# Mutations in a minibinder against UPF0102 protein ENM20_04105

The starting design is a 64-residue minibinder that lays a short strand and a helix against its target, the bacterial UPF0102 protein ENM20_04105. The structures and binding changes described here are computational predictions, not observations.

Target sequence: MSPKTSSFARGRDAEERAAEYLERLGYRIIGRNVRVGRLGEIDLVAYDGEVLVFIEVKARSSKRFGLPEDALTLRKQRRLLEVARAYLSLSGLEGIVCRFDVIALELGAQPPAIRLYRNAFGSEEAL

Starting binder: QLLPLNDDELSVDFDSEESYKAIMAQFRRYRKRLIESGKGSPERLARIDRNMEFLREQWKEMKQ

Predicted structure:
């Protein structure tokens, strides 16, 4: 009988794996768990070259989510956009080219699988 | 560890000293631009200073 891993522990493990993966691809991680007031949180913020990238990390069960489960709901997309805009405003970065990526991490696979969806929603553009 | 934030406050878990230094330099440049352009109201400068202080404290906690 195997003990269950808490969702909190799996979430942090997934973020660490995602960050390592992005660094191998040449992303430069700026920060993790970036929060702006009570608007919400962005899992990872990084540069891909000169483009600022806001990254959502999703952990998935391989069997339960074999379909395109990695897409974000429109509500989540709008929330991330709000948080990203606020980040840019507070940081004095309005007008910078940015985009949104999604990483899906399949923890049940052996070896664990990672899928990067560049520009998962919106366009690579100034906000 | 999550801390309560006011609506105009930023919290970051830093990945490295390089990321900390980059974000702090970004805030210093922004502050300088606001002063030089005459757009640095006391409220805006105070907001920047609060965020820099908060981020500095988060970095110190990570180093320990």
């Amino acid at each position: 009988m195997s003990p269950k891993t808490s969702s909190f522990a799996r979430g942090r493990d997934a973020e660490e794996r995602a960050a390592e993966y992005l660094e191998r691809l040449g992303y430069r991680i700026i920060g993790r768990n970036v929060r702006v007031g009570r608007l919400g949180e962005i899992d990872l913020v990084a540069y891909d070259g000169e483009v600022l990238v806001f990254i959502e990390v999703k952990a998935r069960s391989s069997k339960r989510f074999g379909l395109p489960e990695d897409a974000l709901t429109l509500r989540k997309q709008r929330r991330l956009l709000e948080v990203a805009r606020a980040y840019l405003s507070l940081s004095g970065l309005e007008g910078i080219v940015c985009r949104f990526d999604v990483i899906a991490l399949e923890l049940g696979a052996q070896p664990p699988a990672i899928r990067l969806y560049r520009n998962a929603f919106g366009s690579e553009e100034a906000l | 560890q999550l801390l309560p934030l006011n609506d105009d406050e930023l919290s970051v878990d830093f990945d490295s000293e390089e990321s900390y230094k980059a974000i702090m330099a970004q805030f210093r440049r922004y502050r300088k631009r606001l002063i030089e352009s005459g757009k640095g109201s006391p409220e805006r400068l105070a907001r920047i200073d609060r965020n820099m202080e908060f981020l500095r404290e988060q970095w110190k906690e990570m180093k320990q």

The binder's strand pairs with the target backbone at Arg32 and Arg35, and the preceding loop reaches target Gly37. Its first helix covers target Ile30 and the stretch from Leu90 to Leu93. Each candidate is made from, and compared with, the best design so far, called the template. Mutations always refer to binder residues.

## Ser11Gly

Ser11, in the binder's strand, forms a backbone hydrogen bond with target Arg35. The Ser11Gly variant is predicted to bind more tightly and becomes the template. Glycine keeps that bond, and binder Asp13 gains a salt bridge with the same arginine, perhaps because removing the serine side chain leaves it room.

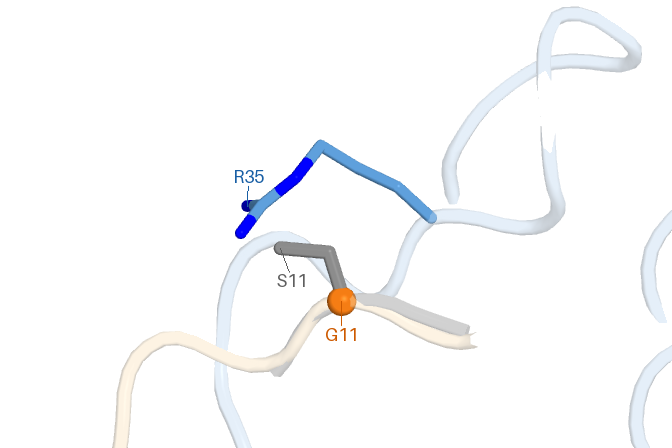
Ser11Gly beside target Arg35, with the old side chain gray, the new one orange and target residues blue. Each close-up shows one of several predicted models, with close polar atoms joined by dashes; some don't hold up in repeat predictions, and the text doesn't count them.

## Phe27His

Phe27, in the first helix, packs against target Leu90 and Ser91. Histidine here is a large predicted setback, and the template stands. The candidate cannot be placed reliably on the target. A smaller, more polar ring probably suits this largely nonpolar contact poorly.

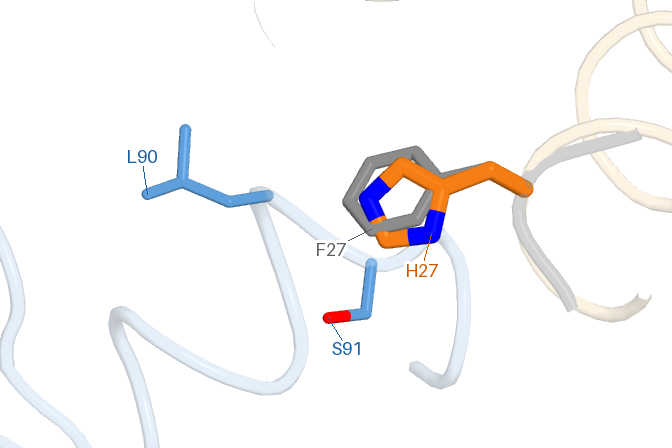
Phe27His overlaid on the template, with target Leu90 and Ser91.

## Ile23Gln and Leu55Phe

Ile23, also in the first helix, rests on target Ile30, while Leu55 in the second helix has no lasting target contact. By the model's reckoning, the candidate is a weaker binder, and it is dropped. Gln23 hydrogen-bonds to the backbone of target Ile30, Phe55 stays clear of the interface, and binder Phe27 leaves target Leu90 and Ser91. The two mutations' effects cannot be separated.

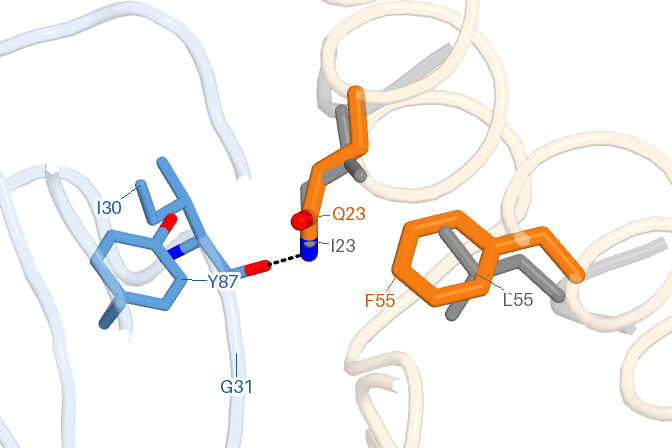
Ile23Gln and Leu55Phe, with target Ile30, Gly31 and Tyr87.

## Ile23Gln and Arg47Gln

Ile23 contacts target Ile30, and Arg47 reaches from the second helix to target Leu90. It seems from the prediction that this pair binds far less strongly, so it is not kept. No dependable pose emerges, and the loss cannot be assigned to either glutamine.

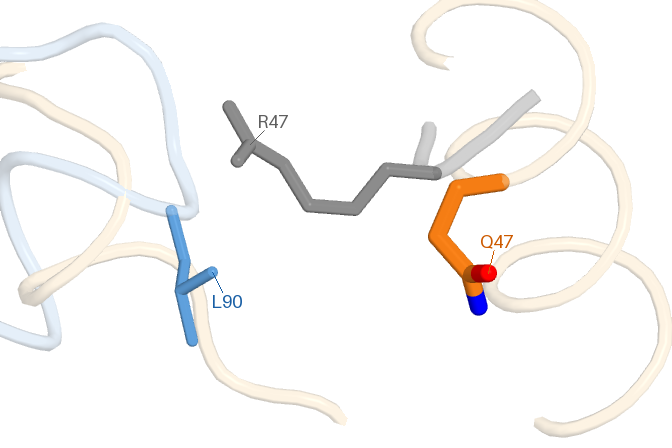
Arg47Gln overlaid on the template, with target Leu90.

## Asp13Lys and Ala22Asp

Asp13, in the strand, pairs with the backbone of target Arg32, hydrogen-bonds to Asn33, packs against both and forms a salt bridge with Arg35. Ala22 only grazes target Ile30. The candidate is predicted to bind much less tightly and is discarded. Its placement is uncertain. Lysine between two target arginines plausibly causes repulsion, although Asp22 may also contribute.

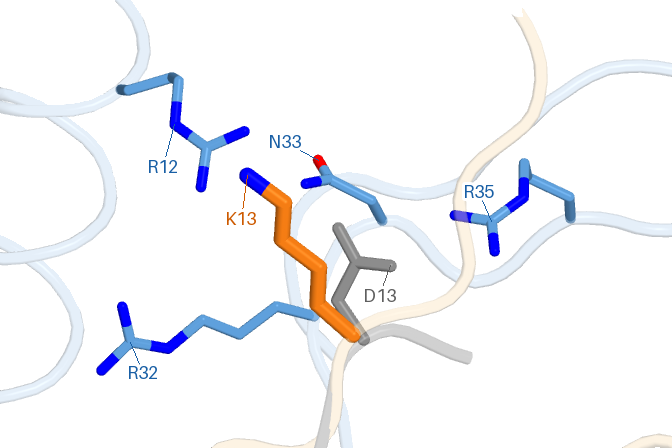
Asp13Lys overlaid on the template, with target Arg32, Asn33 and Arg35.

## Val12Phe and Ile23Leu

Val12 packs from the strand onto target Gly31 and Val34, and Ile23 onto target Ile30. The computed result is a setback, leaving the template unchanged. Phe12 keeps valine's contacts and adds target Tyr87, but Leu23 only brushes target Ile30 and Tyr87. Binder Leu10 gains target Val36 and Leu90, while Asp13 loses its salt bridge and Phe27 loses target Leu90. The added packing apparently does not offset the disturbance.

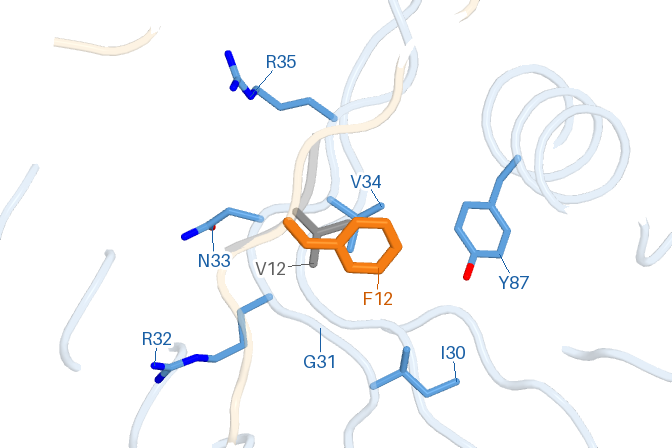
Val12Phe with target Gly31, Val34 and Tyr87.

## Leu5His and Asp8Val

In the loop before the strand, Leu5 lies against target Arg35 and Gly37, and Asp8 scarcely reaches target Leu90. The model rates this candidate a weaker binder, and it is set aside. Val8 packs on target Val36, but His5 makes no persistent contact. Losing the leucine's packing may outweigh the gain, though neither mutation is tested alone.

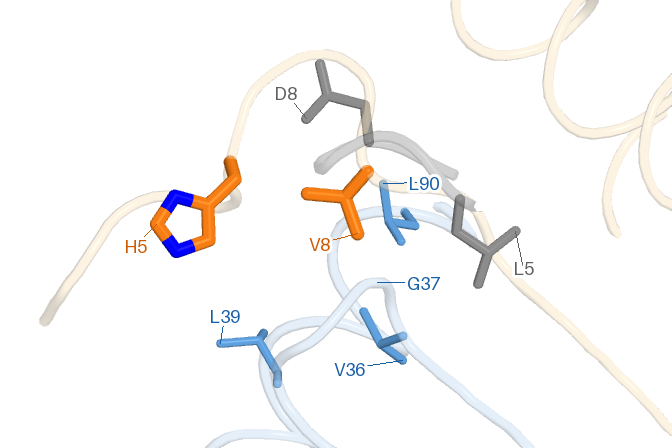
Leu5His and Asp8Val in overlay, with target Val36, Gly37 and Leu90.

## Leu2Arg and Asp15Glu

Leu2 has no regular target contact. Asp15, in the loop after the strand, packs on target Ile29 and Arg32 and forms a salt bridge with the latter, but lies near the like-charged target Glu23. The pair appears in the model to bind more strongly, and both mutations enter the template. Arg2 finds no steady partner, and Glu15 keeps its predecessor's contacts except the packing on target Arg32. These contacts do not explain the gain.

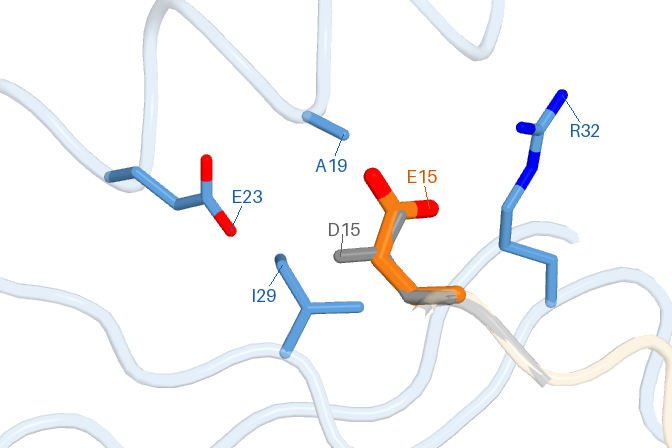
Asp15Glu with target Glu23, Ile29 and Arg32.

## Asn6Asp and Glu9Asp

Loop residue Asn6 lightly touches target Gly37, with which Glu9 forms a backbone hydrogen bond. Predicted binding is much weaker, and neither mutation is retained. The model finds no convincing pose. Aspartate could in principle make the same backbone bond, so altered loop shape or charge is a possible cause.

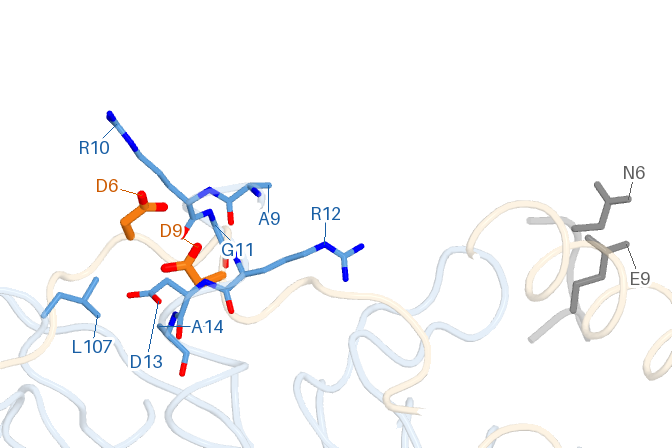
Asn6Asp and Glu9Asp overlaid on the template, with target Arg10, Arg12 and Asp13.

## Leu5Phe and Asp7Asn

Leu5 packs on target Arg35 and Gly37, while Asp7 only skims Gly37. The predicted change is neutral, and the template stays. Phe5 moves to target Arg38, and Asn7 hydrogen-bonds to that residue's backbone and packs on target Leu39. The loop seems to exchange one set of contacts for another of similar value.

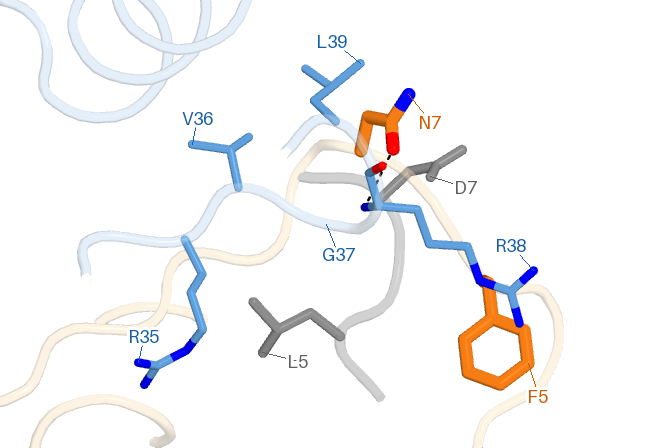
Leu5Phe and Asp7Asn with target Arg35, Gly37, Arg38 and Leu39.

## Tyr30Trp

Tyr30, in the first helix, packs on target Ser91 and Gly92. By the model's estimate, the tryptophan variant is a far weaker binder, and it is dropped. Trp30 contacts target Ile30, Tyr47, Tyr87, Ser91 and Leu93 and hydrogen-bonds to Tyr47, but the binder shifts. Binder Asp13 loses its packing on target Arg32, and Glu15 on target Ile29. The larger ring probably gains its contacts at the expense of the overall fit.

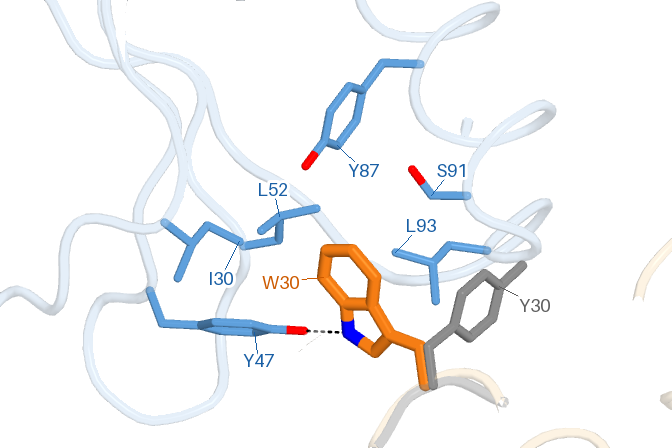
Tyr30Trp in overlay, with target Ile30, Tyr47, Tyr87, Ser91 and Leu93.

## Ser19Ala and Ile23Gln

Both helix residues pack on target Ile30, and Ser19 also hydrogen-bonds to the backbone of target Ile29. The prediction points to stronger binding, and the candidate becomes the template. Ala19 keeps the packing, while Gln23 now hydrogen-bonds to target Tyr87 and Ser91. Binder Glu15 gains a backbone bond with target Ile30 and Arg2 reaches target Arg35, although Phe27 loses target Leu90 and Ser91. Since Gln23 also appears in two weaker-predicted candidates, its value probably depends on the surrounding sequence letting it reach these hydroxyl-bearing residues.

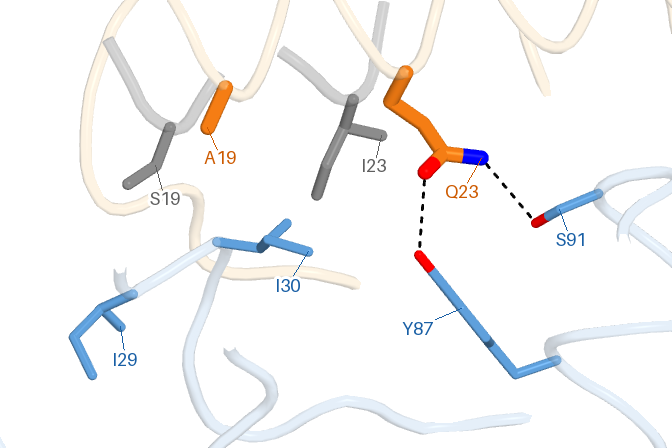
Ser19Ala and Ile23Gln with target Ile29, Ile30, Tyr87 and Ser91.

## Asp13Lys and Leu55Phe

In this template, Asp13 packs on target Arg32, pairs with its backbone and hydrogen-bonds to target Asn33. Leu55 remains off the interface. The candidate is predicted to bind far less tightly and is not kept. It has no reliable pose, and suspicion falls on the lysine because it replaces a contacting residue.

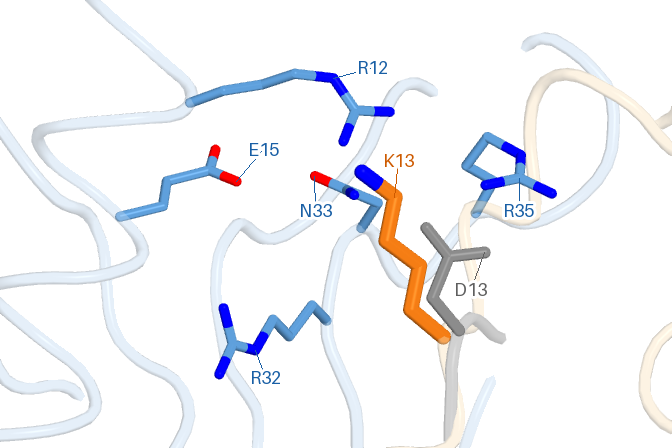
Asp13Lys overlaid on the template, with target Arg32, Asn33 and Arg35.

## Asp13Lys and Ser41Thr

Asp13 holds target Arg32 and Asn33, whereas loop residue Ser41 makes no consistent contact. This combination is a large computed setback, and the template stands. Placement is again uncertain, as in the other pairings that share the charge reversal.

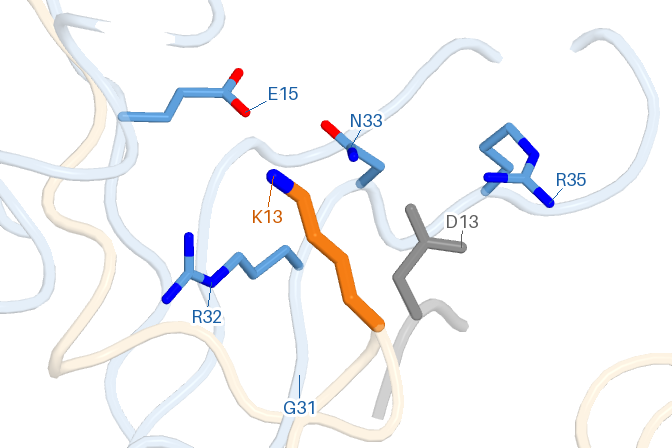
Asp13Lys overlaid on the template, with target Gly31, Arg32, Asn33 and Arg35.

## Asp13Lys

Here the aspartate contacting target Arg32 and Asn33 is the only residue replaced. By the model's reckoning, the variant is a much weaker binder, and it is discarded. The pose shifts, Lys13 makes only glancing contact with both residues, and binder Glu15 loses its salt bridge to target Arg32. Lysine alone thus suffices for the predicted loss, probably because it adds positive charge near arginines and cannot accept a side-chain hydrogen bond as aspartate does.

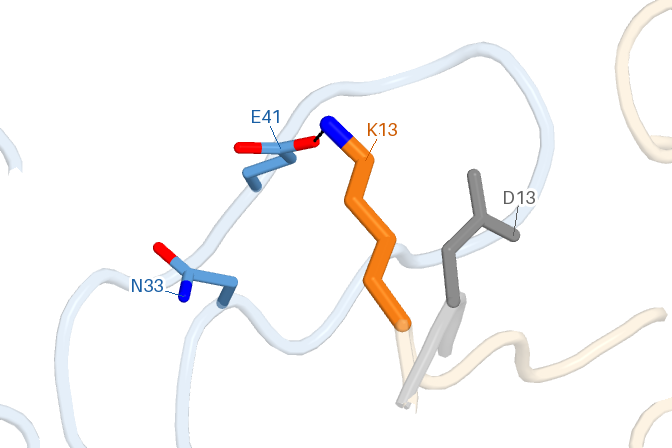
Asp13Lys in overlay, with target Asn33 and Glu41.

## Leu10Asp

Leu10, in the strand, packs on target Tyr87. The aspartate variant seems in the model to bind far less strongly and is dropped. No trustworthy pose results. Placing a carboxylate against an aromatic surface probably costs both hydrophobic packing and hydration.

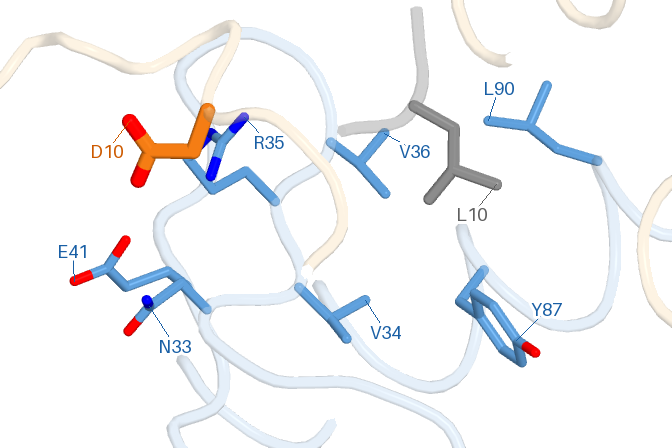
Leu10Asp overlaid on the template, with target Val34, Val36, Tyr87 and Leu90.

## Ala22Met and Gln26Ile

In the first helix, Ala22 has no stable target contact, while Gln26 hydrogen-bonds to the backbone of target Ser91 and Gly92 and packs on Leu93. The candidate is predicted to bind more tightly and becomes the template. Met22 reaches target Arg28 and Tyr47, and Ile26 packs on target Ser91 and Leu93. Binder Gln23 adds packing on target Tyr87, while Glu15 loses its backbone bond. Broader nonpolar contact plausibly outweighs the lost hydrogen bonds, though the credit cannot be divided.

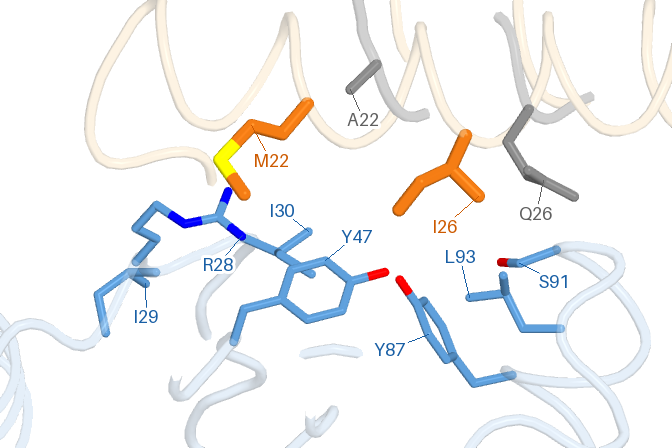
Ala22Met and Gln26Ile with target Arg28, Tyr47, Ser91 and Leu93.

## Leu10Ile

Leu10 rests on target Tyr87. Isoleucine is a neutral change in the prediction, so leucine stays. Ile10 keeps that contact and adds target Leu90. Together with the aspartate result, this suggests that hydrophobic character matters more here than exact branching.

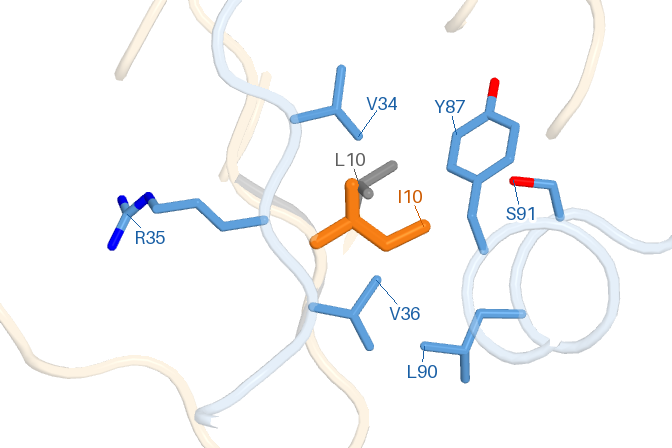
Leu10Ile with target Tyr87 and Leu90.

## The resulting design

The best design carries Leu2Arg, Ser11Gly, Asp15Glu, Ser19Ala, Ala22Met, Ile23Gln and Gln26Ile. It is predicted to bind far more strongly than the starting design, with a confidently modelled interface in which Arg2 also forms a salt bridge with target Glu41.

Final binder: QRLPLNDDELGVDFESEEAYKMQMAIFRRYRKRLIESGKGSPERLARIDRNMEFLREQWKEMKQ

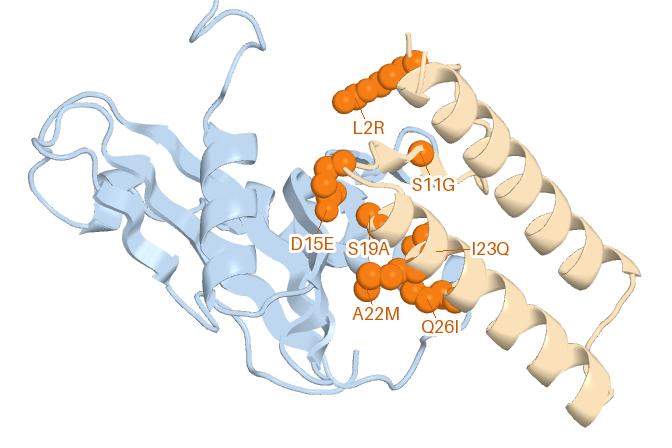
The final complex, with the target pale blue, the binder pale orange and the mutated side chains as orange spheres.

## What the target wants

The predictions favor a binder strand paired with the target backbone at Arg32 and Arg35, with an aliphatic side chain at binder position 10, glycine at 11 and aspartate at 13. The favored design also keeps Leu5 and Val12 for packing and an acidic residue at 15, near target Arg32.

Along the helix, they favor mostly nonpolar cover of target Ile30, Tyr47 and Ser91 to Leu93, supplied by Ala19, Met22, Ile26, Phe27 and Tyr30. Gln23 fits when it can hydrogen-bond to target Tyr87 and Ser91, although it, Ala19, Met22 and Ile26 are supported only in combinations.

The clearest mutations to avoid, each predicted to be costly alone, are aspartate at 10, lysine at 13, histidine at 27 and tryptophan at 30. The tryptophan shows that extra contacts need not improve predicted binding when the binder moves to make them.